# Fitting a minibinder to the helical face of a histidine kinase domain

How can a small protein hold a surface that mixes exposed aromatic rings with flexible polar side chains? The site here, largely helical, offered tyrosine, phenylalanine and methionine for nonpolar packing, alongside arginines, lysines and an asparagine that would need hydrogen-bonding partners if shielded from water. The target was a signal transduction histidine kinase dimerisation/phosphoacceptor domain-containing protein from Chloroflexota.

Target sequence: MTDKLMRCATHILDSASNLLHNADDAILTPPQLKSICALHDVAERLMQECEQLQADPLPDAILRVEHRLRNTLTSLRGYSKFLASERMGPLSREQHLDLLRIEDGITDFIIALDKEMVKAAPGATAVA

Starting binder, 89 residues: VAEEMFELFHRFMKKIVEIANDRGASLDWEEAPSDEDAPRFKVIVTDPDGRTTTLDVEISPDPDGGSGSARLRVVDDNGNELPTEPFTN

Backbone model:
């Protein structure tokens, strides 16, 4: 049941793609463009990881990849915050909105991931 | 200098994620108070056993390294500065 994770990953990737589209409408410094491209690459990696998880038939697949998913999300947050700091130059209001959408998507992904981990954890159901 | 600071950040992020994935560890991120020209952040590493280590990371312009140079500093929980070569390759 990884459909929610896939939807969150798609939302994040769509927002990163929009960030790249808004870059086409503005003159960016080389480090801004490189940073946006890096963010987009990590969003694609998150999508790929979700696709691999969805294709795995084993019921404990999520346990094996949880740390990788969380680390990809942490990477996304890092690039997003580095861009939002404007140390590489100012961003437009629409670019800041795209970054906020990415942060919201990360939060939603973590919530969905935590729910999947509760389902998969050996001791989690003992408390319910 | 912005280019070099991003490059160090990029290489650090790639390497720390690689290390964490190899160890089965989880990363979390906190932005720390920083000077205008020297971003600082904390990386919280949680091992599979639940043990945590916090790395204090600063990326700054390097006045000794010439025009446009930047440097990376990583300090662990004990105040020990870690070698940076693994993160800058």
């Amino acid at each position: 049941m990884t459909d929610k994770l896939m939807r969150c990953a798609t939302h994040i990737l769509d927002s990163a793609s929009n960030l790249l589209h808004n870059a086409d409408d503005a003159i960016l410094t080389p480090p801004q463009l490189k940073s946006i491209c890096a963010l987009h690459d990590v969003a694609e990696r998150l999508m790929q990881e979700c696709e691999q998880l969805q294709a795995d038939p084993l019921p404990d697949a999520i346990l094996r990849v949880e740390h990788r998913l969380r680390n990809t999300l942490t990477s996304l947050r890092g690039y997003s915050k580095f861009l939002a700091s404007e140390r590489m130059g100012p961003l437009s209001r629409e670019q800041h909105l795209d970054l906020l959408r990415i942060e919201d998507g990360i939060t939603d992904f973590i919530i969905a991931l935590d729910k999947e981990m509760v389902k998969a954890a050996p001791g989690a159901t003992a408390v319910a | 200098v912005a280019e070099e600071m991003f490059e160090l950040f990029h290489r650090f992020m790639k390497k720390i994620v690689e290390i964490a994935n190899d160890r089965g560890a989880s990363l979390d991120w906190e932005e720390a108070p920083s000077d205008e020209d020297a971003p600082r952040f904390k990386v919280i590493v949680t091992d599979p056993d639940g043990r945590t280590t916090t790395l204090d990371v600063e990326i700054s312009p390097d006045p000794d390294g010439g025009s446009g140079s930047a440097r990376l500093r990583v300090v662990d929980d004990n105040g020990n500065e870690l070698p940076t070569e693994p993160f800058t390759n």

The binder's first helix lay against the target's K34, Y79 and F82, its first strand ran past N71 and T74, and a loop met R87. Each variant was made from the best design so far, called the template. Every structure was computed, and every statement about binding was inferred from those models rather than measured.

## 1. F to M at position 6, E to Q at position 7

In the binder's helix, F6 packed against the target's K34, S35, Y79, F82 and M88, while E7 formed a salt bridge with K34. The variant was predicted to be an equally effective binder and was not kept. M6 touched P31, K34 and M88, Q7 only grazed K34, and the binder's loop lost hydrogen bonds to R87. A new bond from binder W29 to the target's T74 backbone may have partly compensated.

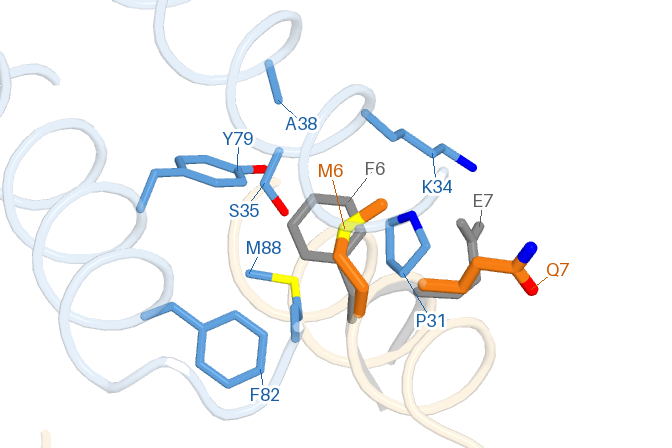
The changes at positions 6 and 7 near target K34, Y79, F82 and M88, with old side chains gray, new ones orange and target residues blue. In every panel, a dashed line is a polar contact in that particular model; the text follows the consensus of the predictions, so the two can differ.

## 2. G to S at position 24, A to G at position 38

These binder loop residues barely reached the target's H67 and R87, respectively. Predicted binding strength seemed level with the template, which stayed. S24 gained a backbone hydrogen bond to H67 and G38 one to R87, but binder D35 lost its own to R87. Such exposed bonds probably added little, since water offers similar partners.

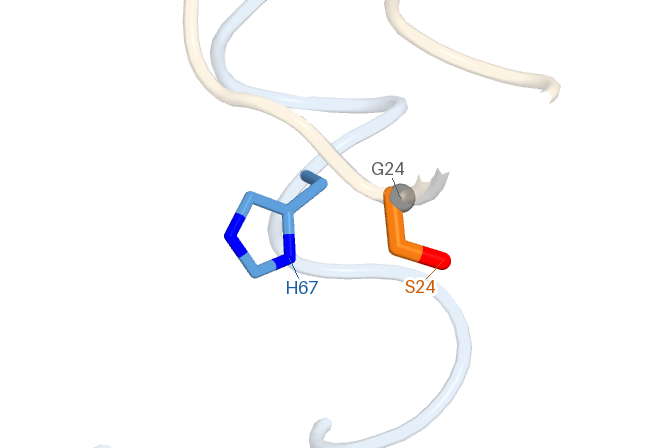
G to S at position 24, beside target H67.

## 3. A to W at position 2

A2, at the start of the binder's helix, rested on the target's M88. With tryptophan, the model ended up binding about as well as before, and the change was dropped. The large ring also reached F82 and R87, but binder S34 and P39 lost contact with R87, suggesting an exchange of contacts with no net gain.

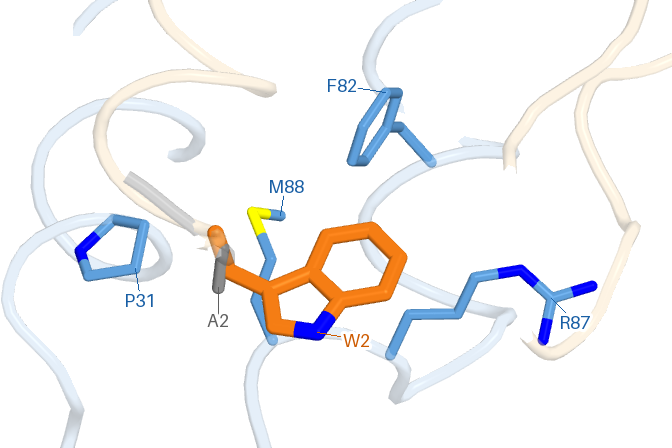
A to W at position 2, with target P31, F82, R87 and M88.

## 4. N to K at position 21

The binder's helical N21 packed on the target's R68 and hydrogen-bonded to N71. The lysine variant was a weaker binder in the prediction and was rejected. K21 found no stable contact, and the salt bridge from binder D28 to target R77 disappeared. A short neutral amide can both donate and accept hydrogen bonds, whereas lysine only donates and may have been repelled by R68.

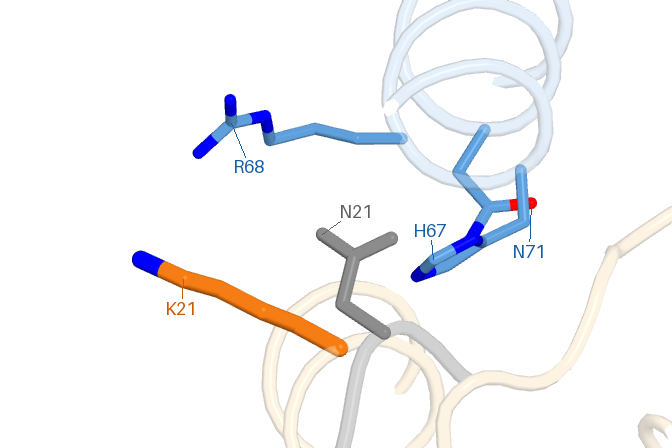
N to K at position 21, with target H67, R68 and N71.

## 5. A to E at position 25

A25, in a binder loop, hydrogen-bonded through its backbone to the target's N71. Modelled binding seemed level with the template, so alanine stayed. E25 kept the same bond, as might be expected for a contact that did not use the side chain.

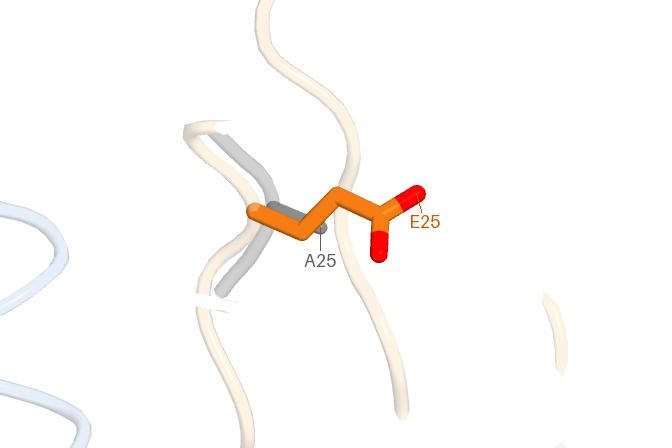
A to E at position 25, with no target residue close enough to be drawn.

## 6. M to Y at position 5, N to F at position 21

In the binder's helix, M5 brushed the target's F82, while N21 engaged R68 and N71. This pair ended up binding far worse in the prediction and was discarded. Y5 packed on R87, but F21 hardly touched R68 or N71. Binder F6 also lost its packing on Y79 and F82, and A25 its bond to N71. Removing the amide was a plausible cause, though the effects of the two changes could not be separated.

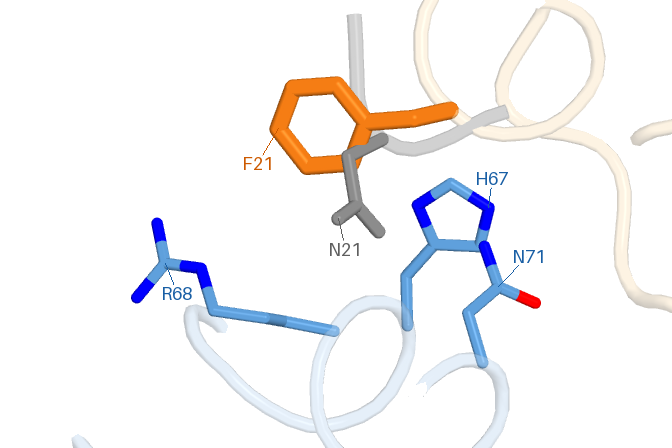
N to F at position 21, with target H67, R68 and N71.

## 7. M to R at position 5, A to Q at position 38

Binder M5 and A38 only skimmed the target's F82 and R87, respectively. The variant was computed to be an equally effective binder and was not adopted. Both new side chains remained marginal. The binder's D28 salt bridge to R77 and its S34 and D35 bonds to R87 vanished, which hinted that they contributed little.

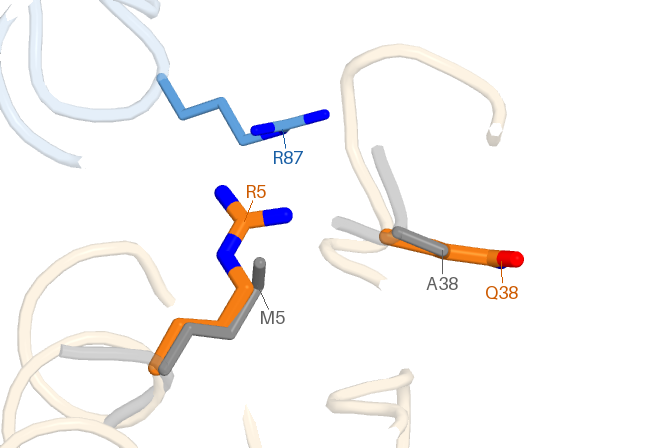
M to R at position 5 and A to Q at position 38, near target R87.

## 8. L to D at position 27

L27, on the binder's first strand, packed against the target's N71 and T74 and hydrogen-bonded to both through its backbone. Predicted binding seemed far weaker than for the template, which was retained. No reliable bound arrangement emerged, so new contacts could not be assigned. Aspartate probably lacked leucine's nonpolar surface, and its charge would have been costly to bury.

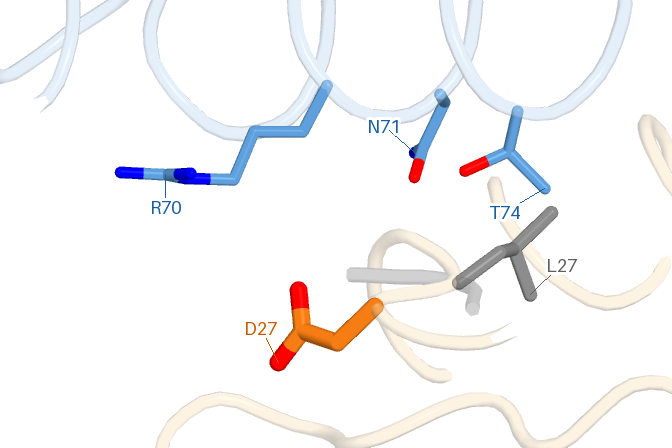
L to D at position 27, with the variant laid onto the earlier design's pose beside target R70, N71 and T74.

## 9. E to S at position 36

The backbone of E36, in a binder loop, bonded to the target's R87. With serine, the model ended up binding about as well as before, and the template stood. S36 made no lasting contact, binder S34 and D35 released R87, and D28 released R77. The backbone of binder D37 took up R87 instead, so the loop apparently had interchangeable ways to meet it.

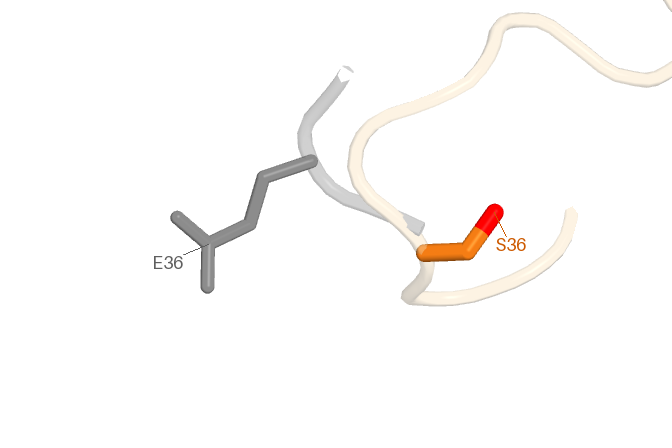
E to S at position 36, with the old binder laid onto the new pose and no target residue near enough to be drawn.

## 10. E to M at position 3, N to Y at position 21

Binder E3 packed on the target's P31, and N21 on R68, with its hydrogen bond to N71. The variant was predicted to be a weaker binder and was set aside. M3 reached both P30 and P31, and Y21 packed on R68 and N71 without the hydrogen bond. Neither change was tested alone, but every replacement of N21 had lost that bond and accompanied a decline, suggesting that packing could not substitute for it.

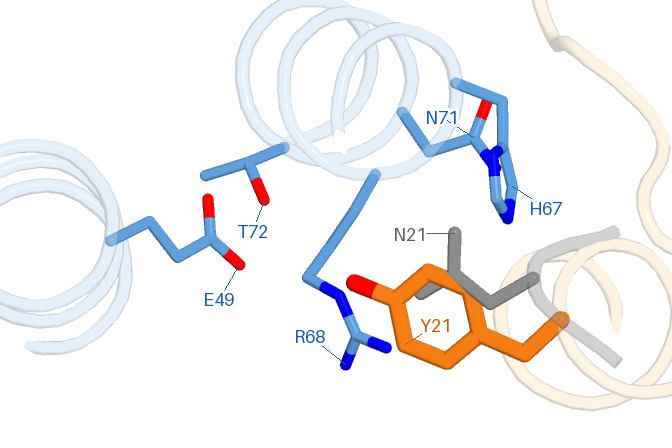
N to Y at position 21, with target residues including H67, R68 and N71.

## 11. W to Y at position 29

W29, on the binder's first strand, lay against the target's T74, G78 and K81. Predicted binding seemed stronger with tyrosine, and this variant became the template. Y29 kept G78 and K81 but left T74, binder E31 began packing on K81, and D28 lost its salt bridge to R77. Glycine leaves a flat patch on a helix, and the smaller ring may have settled there more comfortably, though the contacts alone did not explain the gain.

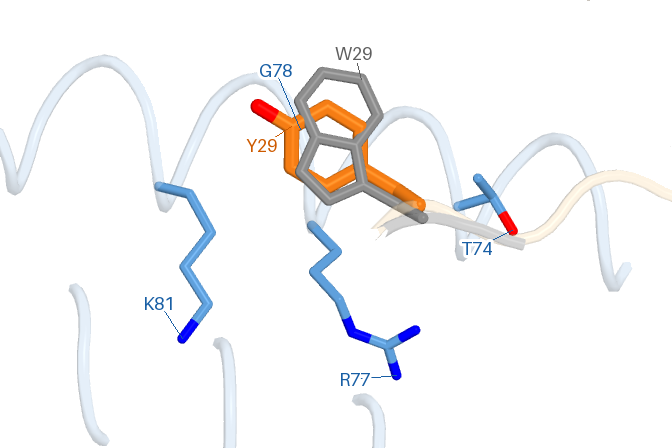
W to Y at position 29, with target T74, R77, G78 and K81.

## 12. L to A at position 27

In the new template, binder L27 still made packing and backbone contacts with the target's N71 and T74. The alanine variant ended up binding far worse in the model and was rejected. Both backbone hydrogen bonds survived, but the side-chain packing did not. Elsewhere, the salt bridge to target K34 passed from binder E3 to E7, S34 released R87, and P39 left F82. Since alanine added no charge, the result pointed to leucine's nonpolar bulk as important in itself.

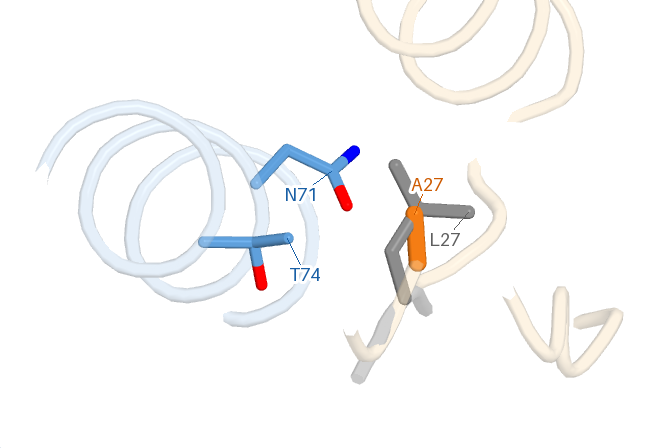
L to A at position 27, with target N71 and T74.

## 13. D to R at position 28, P to V at position 39

Binder D28 now only grazed the target's T74, while P39, on the second strand, packed on F82 and R87. The variant was predicted to be a stronger binder, and both changes entered the template. R28 and V39 had the same partners as their predecessors. Elsewhere, binder E7 regained its salt bridge to K34, N21 added a backbone bond to H67, and Y29 reached R77, while S34 released R87. Valine suits strands better than proline and may have helped seat the binder, but neither change could be credited alone.

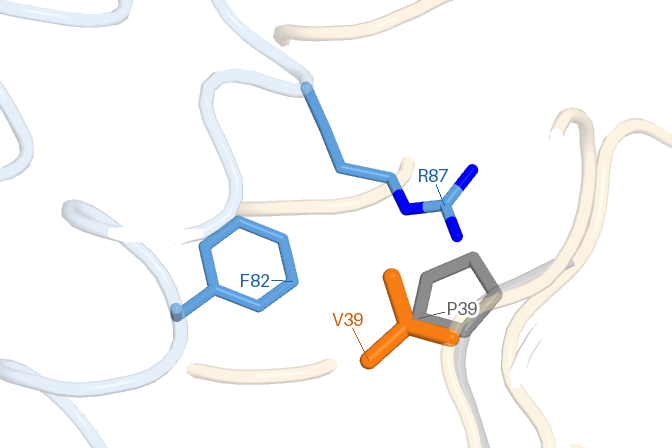
P to V at position 39, with target F82 and R87.

## 14. L to R at position 27

Binder L27 again held the target's N71 and T74 through packing and backbone bonds. Computed binding seemed far weaker with arginine, so leucine stayed. The model gave no trustworthy placement of the binder. With an acidic, a small and a basic replacement all faring badly, the likeliest reading was that this spot needed a sizeable hydrophobic side chain.

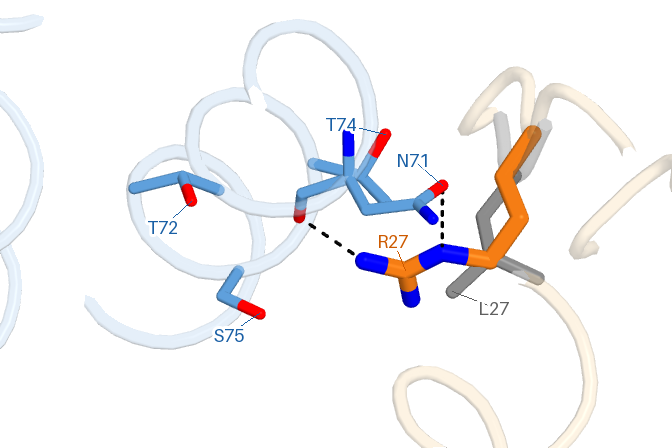
L to R at position 27, with target N71, T72, T74 and S75.

## 15. E to Q at position 18, E to P at position 36

The binder's helical E18 had no consistent target contact, and E36 bonded to R87 through its backbone. The pair ended up binding about as well as before in the prediction and was not kept. Q18 remained uninvolved and P36 preserved the bond, presumably because proline still offers a backbone carbonyl.

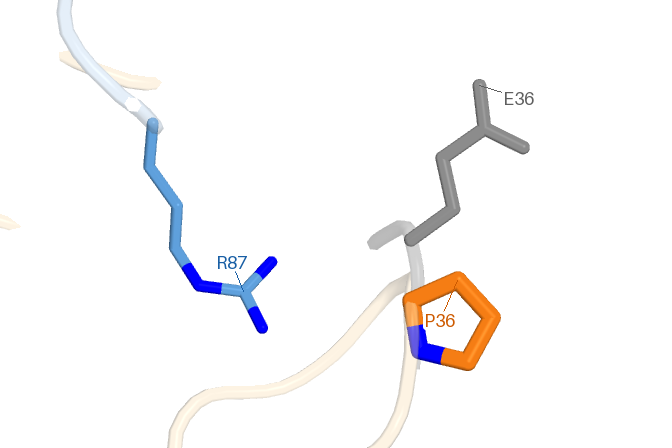
E to P at position 36, beside target R87.

## 16. S to A at position 60, P to E at position 86

Neither S60, on the binder's third strand, nor P86, in a loop, had a stable target contact. The variant was modelled as an equally effective binder, leaving the template unchanged. Both new residues stayed out of the interface, which probably explained the tolerance, although binder H10 lost its packing on target Y79.

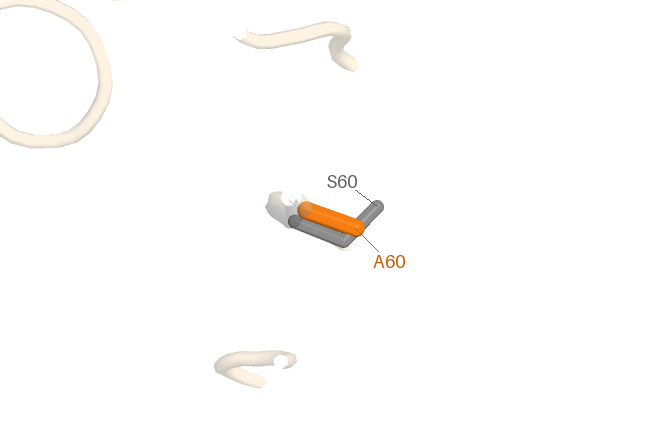
S to A at position 60, with no target residue within drawing range.

## The final design

The best design was variant 13, which carried D to R at position 28, W to Y at position 29 and P to V at position 39. It was predicted to bind far better than the start, with a confidently modelled interface.

Final sequence: VAEEMFELFHRFMKKIVEIANDRGASLRYEEAPSDEDAVRFKVIVTDPDGRTTTLDVEISPDPDGGSGSARLRVVDDNGNELPTEPFTN

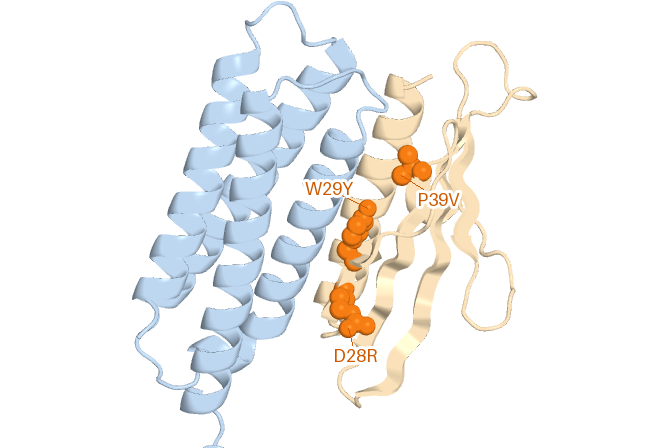
The final complex, with the target pale blue, the binder pale orange and side chains that differ from the start as orange spheres.

## What this target wants from a binder

The predictions favored a binder anchored at the target's N71 and T74, with hydrophobic leucine at position 27 and the small amide of asparagine at position 21. They argued against charged or tiny residues at 27, and against lysine at 21. Aromatic rings at 21 also fared poorly, though only in paired changes.

Tyrosine was favored over tryptophan at binder position 29, against the target's G78 and K81. Arginine at 28 and valine at 39 were favored as a pair, with valine packing on F82 and R87.

Along the binder's helix, F6, F9, H10 and M13 covered the patch around the target's Y79 and F82, while acidic E3 and E7 paired with K34. Positions 9, 10 and 13 were never varied, and 6 and 7 tolerated methionine and glutamine together. Extra bulk at position 2 and rearranged loop hydrogen bonds to R87 brought no predicted benefit.